Researcher: The target is the macro domain of the non-structural polyprotein pORF1 from hepatitis E virus genotype 1. The site spans a helix, several strands and neighbouring loops.

Target sequence: ARHRRLLFTYPDGSKVFAGSLFESTCTWLVNASNVDHRPGGGLCHAFYQRYPASFDAASFVMRDGAAAYTLTPRPIIHAVAPDYRLEHNPKRLEAAYRETCSRLGTAAYPLLGTGIYQVPIGPSFDAWERNHRPGDELYLPELAARW

Starting minibinder, 63 residues: MSKKDEAERIALDAFAEFAVSGAFPTPEEQRAALERQLEGVKNPEVVRLARERFYKVQERKNR

Predicted complex (target, then binder):
């Protein structure tokens, strides 16, 4: 059965889906991580389960809170989202998306920081919209299946 | 509603299920989490629908 559903397409070819970013054909998958880079629940846990080598390698390079790019076994960017339980930080939110844009190829994104870190969906979506590159994909969670 | 507004509504419906699934231990924390999610939502119809959905999800879970 199909797991993702196209919601709409921007003029630059970027797309918004409901469903799992793991179904994307983009070159890069973006993980919603934070400065602690711990495999907790939700999407971050799913990345750890699917790509533990990438997850562990990112631990060595995620210093000073910047995004980590890993290539093995597939291209993944571990983004550093702000933890709004601790501090409202729109500059970190903007930087979380911006730091993922130094790449060749398209990237599939979750809504960074939304969930247990409590970044609001609207501001996160807006920040993605301002920073994404043509052809990128945004994945919104669905009931029962996605985080 | 714009297509982006509808996408926001879909994400907020998923957040409602996430919030009551154990991510926030009390009904008060669940509601506070929703209200934080509604900050910055520009369309009042999206806000209304999100609250309505959240209330139904919370009632179902806490019966």

Modeller: All the structures and outcomes here are computed, not measured. The binder's first helix lies against target L7, F8, I121 and F125, while its second meets the loop around target Q118. Each mutant is made from and compared with the reference, the best design so far.

Researcher: Binder I10, in the first helix, touches target L7. How does I10→L affect the bound state?

Modeller: It is predicted to be destabilised. Leucine still meets target L7, but binder F18 loses target G115 and I116, so the altered shape may shift the helix.

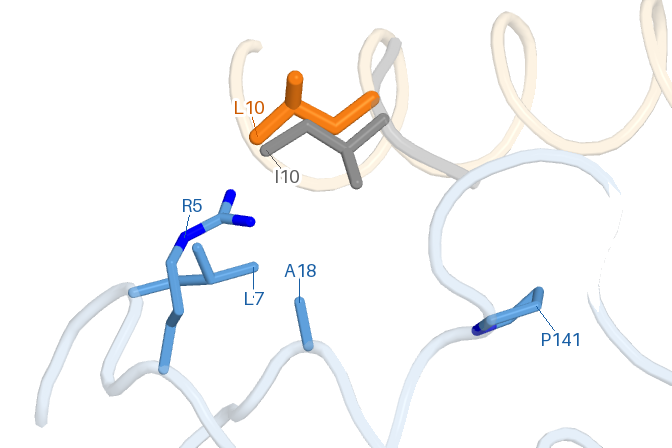
I10→L, with the old side chain gray, the new one orange, and target R5, L7, A18 and P141 blue. Only one of the repeated predictions is pictured each time, with dashes for its possible hydrogen bonds; the text counts only contacts that most of the models share.

Researcher: Binder K3, early in that helix, rests on target F8. With K3→W, does the binder hold on any differently?

Modeller: Not really; the predicted hold is similar. Tryptophan adds target Y10, V16 and F125, but binder K4 loses contacts, including its salt bridge to target D126, perhaps cancelling the gain.

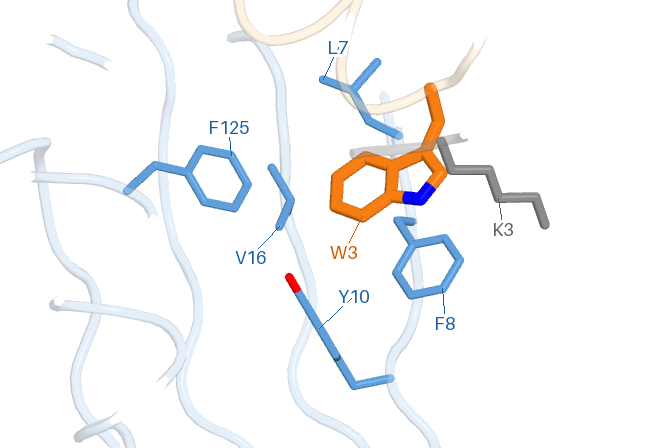
K3→W beside target F8, Y10, V16 and F125.

Researcher: Farther along, binder F18 meets target G115, I116 and W147. I'm considering ordering F18→M. Does it bind better or worse?

Modeller: Worse; predicted binding drops. Methionine only grazes target G115, suggesting that the broad ring is needed to span this patch.

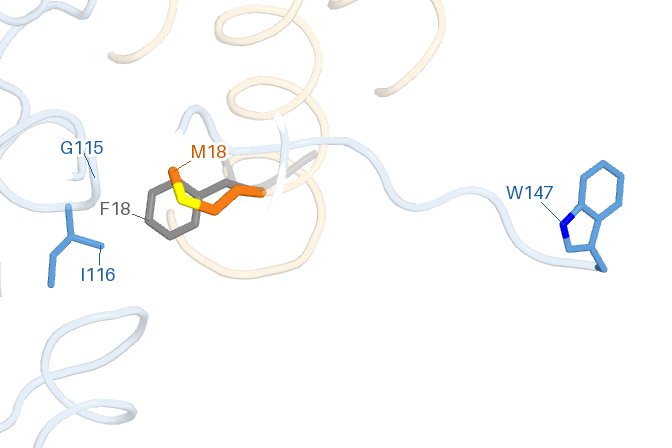
F18→M with target G115, I116 and W147.

Researcher: Binder Q37, in the second helix, touches target P120 and I121 and hydrogen-bonds to the backbone of V119 and I121. Is Q37→L a downgrade?

Modeller: Yes, a large predicted downgrade. Leucine touches target P120, and its backbone bonds to target I121, but its side chain cannot hydrogen-bond. Greasy bulk may sit poorly against that polar backbone.

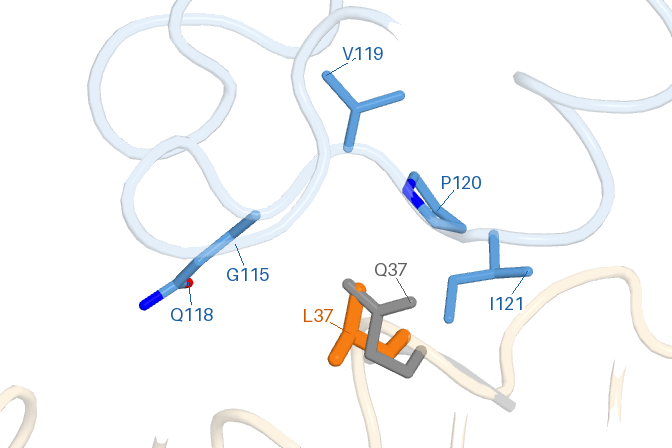
Q37→L near target V119, P120 and I121.

Researcher: Binder A7, in the first helix, touches target F125. Does A7→V improve recognition?

Modeller: Yes, predicted recognition improves, and this mutant becomes the reference. Valine also reaches target F8 and L140, probably filling the hydrophobic space more fully.

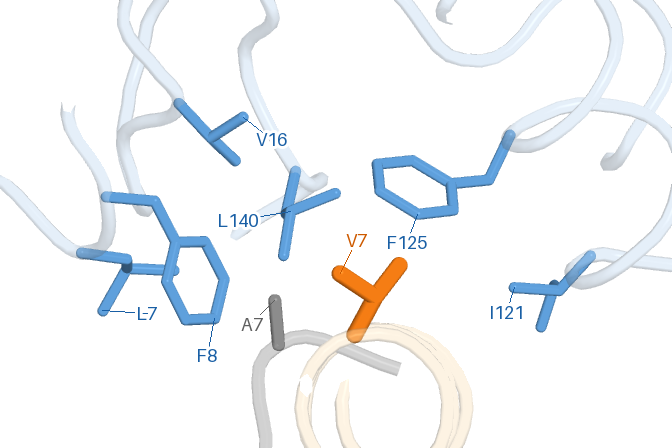
A7→V among target F8, F125 and L140.

Researcher: Here binder A11 touches target I121, binder A14 touches target P141, and binder Q37 bonds to the backbone of target T114, V119 and I121. Do A11→V, A14→Y and Q37→V together leave binding unchanged?

Modeller: No, predicted binding falls sharply. The new side chains add target L140, L143 and Q118 respectively, but glutamine's hydrogen bonds disappear. That loss or crowding could be responsible; no single change can be blamed.

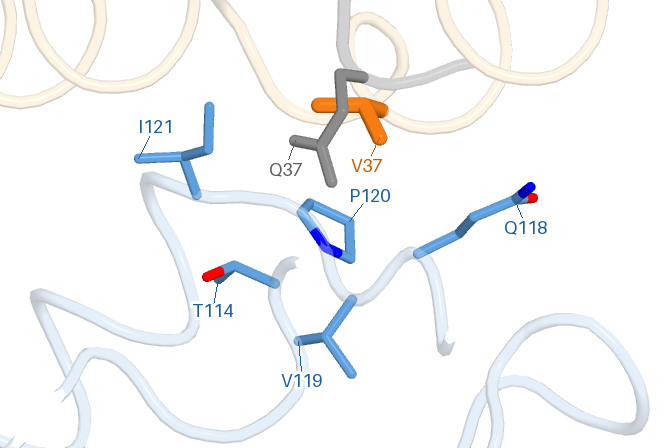
Q37→V beside target T114, Q118, V119 and I121.

Researcher: Binder I10 now lies against target L7 and L140. What does I10→F do to the bound state?

Modeller: The modelled complex is destabilised. The ring keeps target L140 but trades L7 for A18, and binder F24 loses target I116. It may seat the binder less snugly.

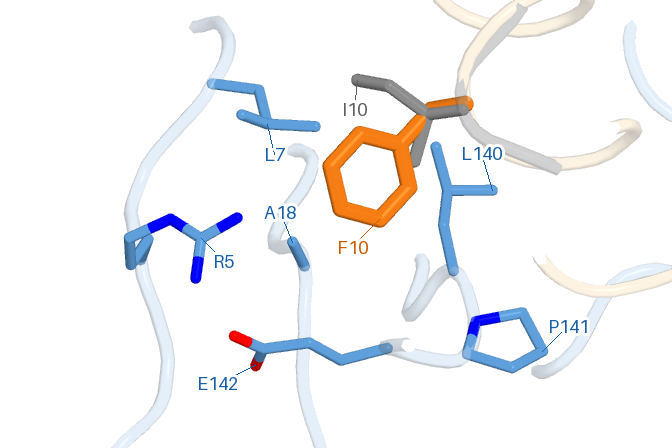
I10→F with target L7, A18 and L140.

Researcher: Binder Q37 still has its bonds to the target backbone. Does swapping in Q37→A alter the hold?

Modeller: Not appreciably, by prediction, so the reference stays. Alanine loses those bonds and just brushes target Q118. They appear dispensable, so leucine's earlier cost more likely came from its shape.

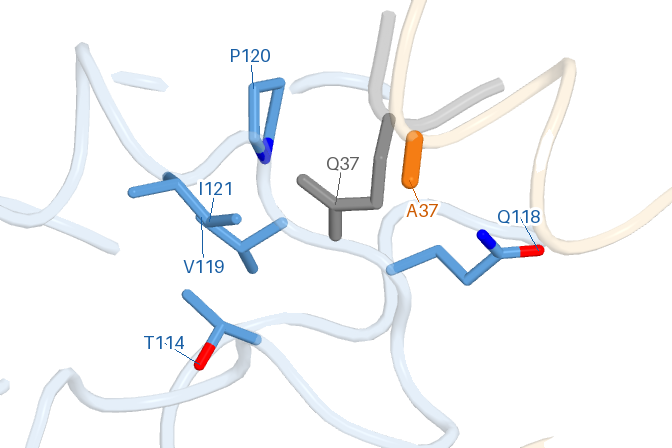
Q37→A near target T114, Q118, V119 and I121.

Researcher: Binder V7 contacts target F8, F125 and L140, binder Q37 bonds to the target backbone, and binder loop residue V41 has no lasting contact. If I order V7→A, Q37→A and V41→I together, is binding better or worse?

Modeller: Better; predicted binding improves, and all three enter the reference. Binder A7 keeps only target F125, A37 makes a backbone hydrogen bond with target I121, and I41 skims target G122. Binder K4 regains a salt bridge to target E129. Since valine at 7 helped earlier and Q37→A alone was neutral, the changes may act jointly.

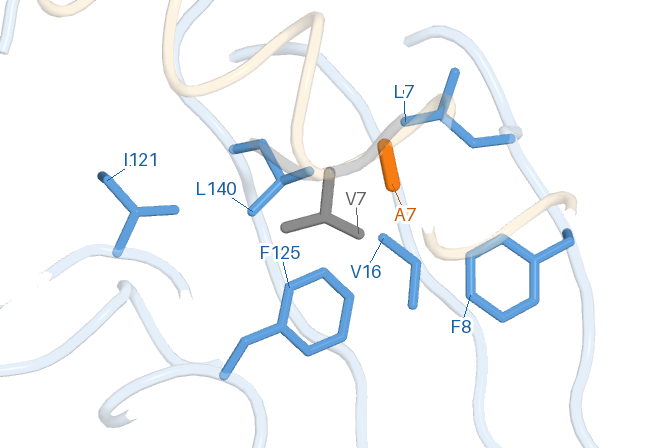
V7→A among target F8, F125 and L140.

Researcher: Binder F15, in the first helix, lightly touches target T114 and G115. Should F15→Y count as a downgrade?

Modeller: No, it is predicted to be a lateral move. Tyrosine makes the same faint contacts, and its hydroxyl apparently finds no partner.

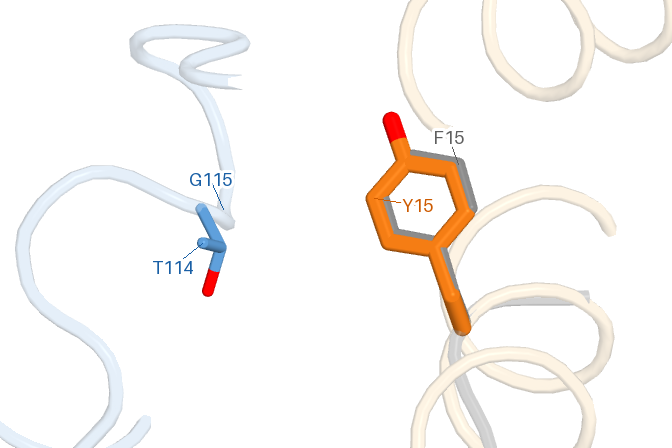
F15→Y beside target T114 and G115.

Researcher: Binder I10, L12 and loop residue E39 touch target L7, I121 and P120 respectively. Do I10→V, L12→W and E39→M together improve recognition?

Modeller: No, predicted recognition is far worse. No reliable bound arrangement emerges, so contacts cannot explain the drop or single out a change.

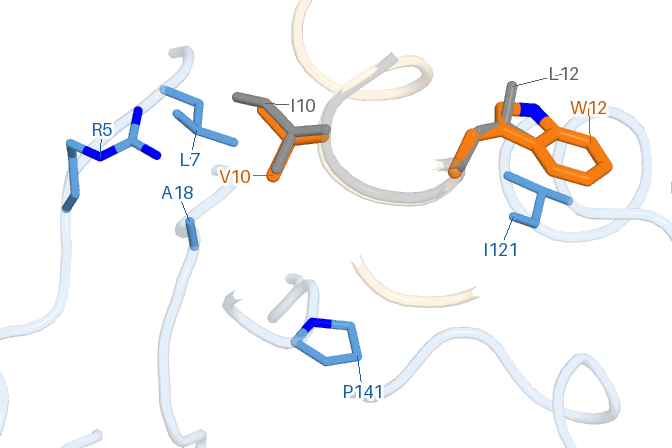
I10→V and L12→W with target L7, I121 and P141.

Researcher: Back at binder I10, against target L7, does I10→Y leave binding unchanged?

Modeller: Yes, computed binding is about the same, and isoleucine stays. Tyrosine leaves target L7 for A18, L140 and P141, hydrogen-bonding to the P141 backbone. That bond, unavailable to phenylalanine, may offset the cost of a ring.

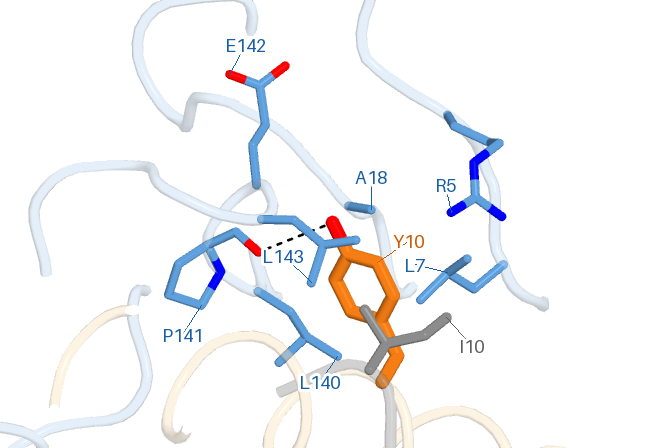
I10→Y near target L7, A18, L140 and P141.

Researcher: Binder L34, in the second helix, has no persistent target contact. How would you characterise the impact of L34→F?

Modeller: The modelled bound state is slightly stabilised, making this the reference. Phenylalanine has no persistent target contact either, so the interface offers no explanation.

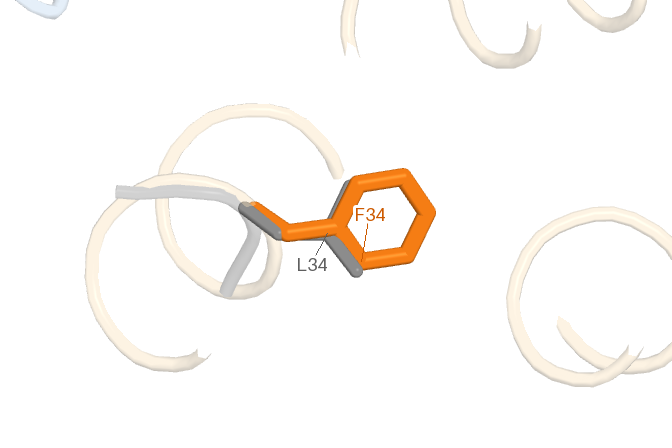
L34→F, with no target residue close enough to draw.

Researcher: Binder K4, in the first helix, touches target F8 and F125 and forms salt bridges with target D126 and E129. Does K4→D alter the hold?

Modeller: Yes, the predicted hold is far weaker, with no dependable placement of the binder. Aspartate probably repels those acidic residues, and it lacks lysine's long stem for contacting the rings.

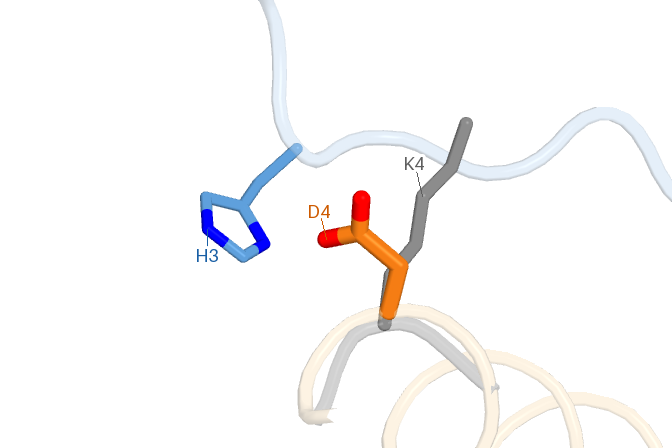
K4→D, with the old binder laid onto the new pose and target H3 drawn.

Researcher: Binder R36, in the second helix, lies against target Q118 and hydrogen-bonds to it. Would R36→M bind better or worse?

Modeller: Neither; expected binding is similar. Methionine gives up target Q118 and touches target H88, so the hydrogen bond seems replaceable.

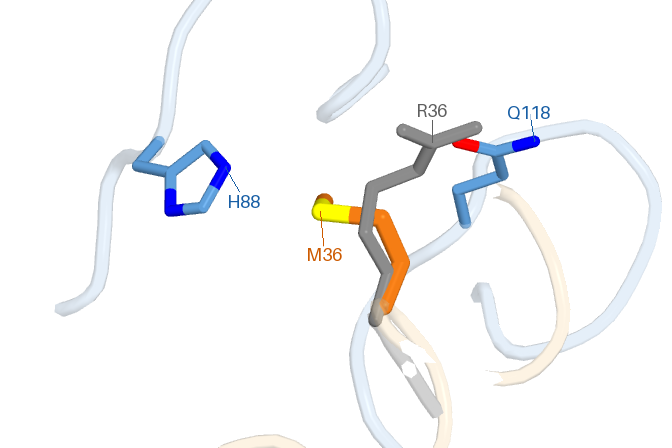
R36→M with target H88 and Q118.

Researcher: Binder I41 only skims target G122. Is I41→N a downgrade?

Modeller: No, essentially a sideways step in the predictions. Asparagine makes no lasting target contact, suggesting that isoleucine's light touch contributes little here.

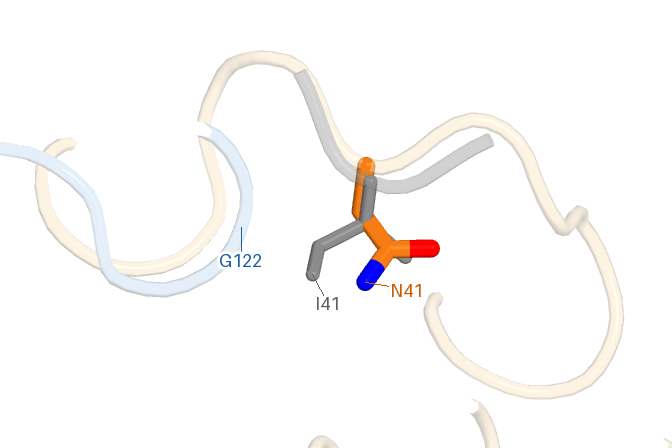
I41→N near target G122.

Researcher: Binder L12 touches target I121, binder F15 touches target G115, and binder R36 bonds to target Q118. Do L12→I, F15→Y and R36→D together improve recognition?

Modeller: No, predicted recognition worsens. Isoleucine keeps target I121, tyrosine adds target I121, W147 and a bond to the G115 backbone, and aspartate bonds to target Q118. These contacts don't explain the decline. F15→Y alone was neutral on an earlier reference, but the cause here is not isolated.

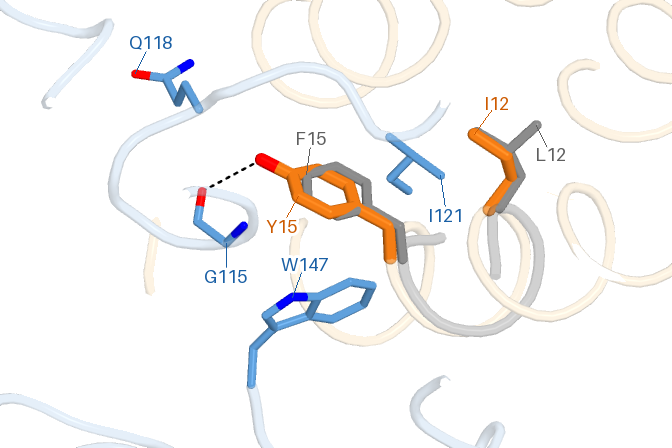
F15→Y and L12→I with target G115, Q118, I121 and W147.

Researcher: Which design is best overall?

Modeller: The one carrying L34→F, Q37→A and V41→I, with position 7 back at alanine. It is predicted to bind far better than the start, and its interface is modelled with confidence.

Final sequence: MSKKDEAERIALDAFAEFAVSGAFPTPEEQRAAFERALEGIKNPEVVRLARERFYKVQERKNR

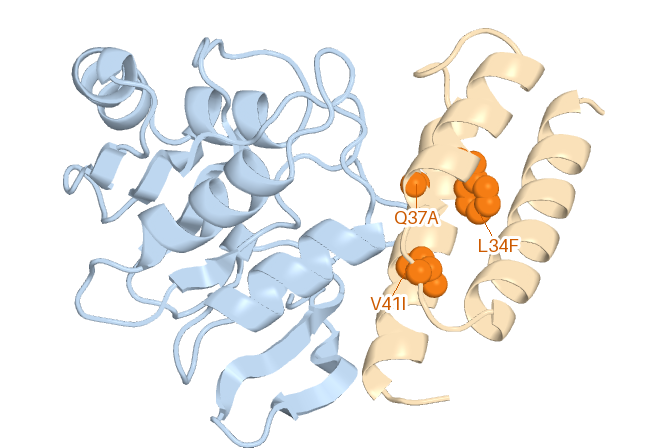
The final complex, with the target pale blue, the binder pale orange and side chains that differ from the start as orange spheres.

Researcher: What does this target want from a binder?

Modeller: The predictions favor a first helix with a positive side chain at 4, facing target D126 and E129, and an aromatic ring at 18, against target G115 and W147. Between them runs a hydrophobic face, with alanine or valine at 7, depending on context, and isoleucine at 10, where tyrosine is also tolerated. In the second helix, they favor alanine or glutamine at 37 and, slightly, phenylalanine at 34. Binder positions 15, 36 and 41 each tolerate some variation.

They argue against aspartate at 4, methionine at 18, leucine or phenylalanine at 10, and leucine at 37. Valine at 37 and larger side chains at 11, 12 and 14 deserve caution, though that evidence comes only from combined changes.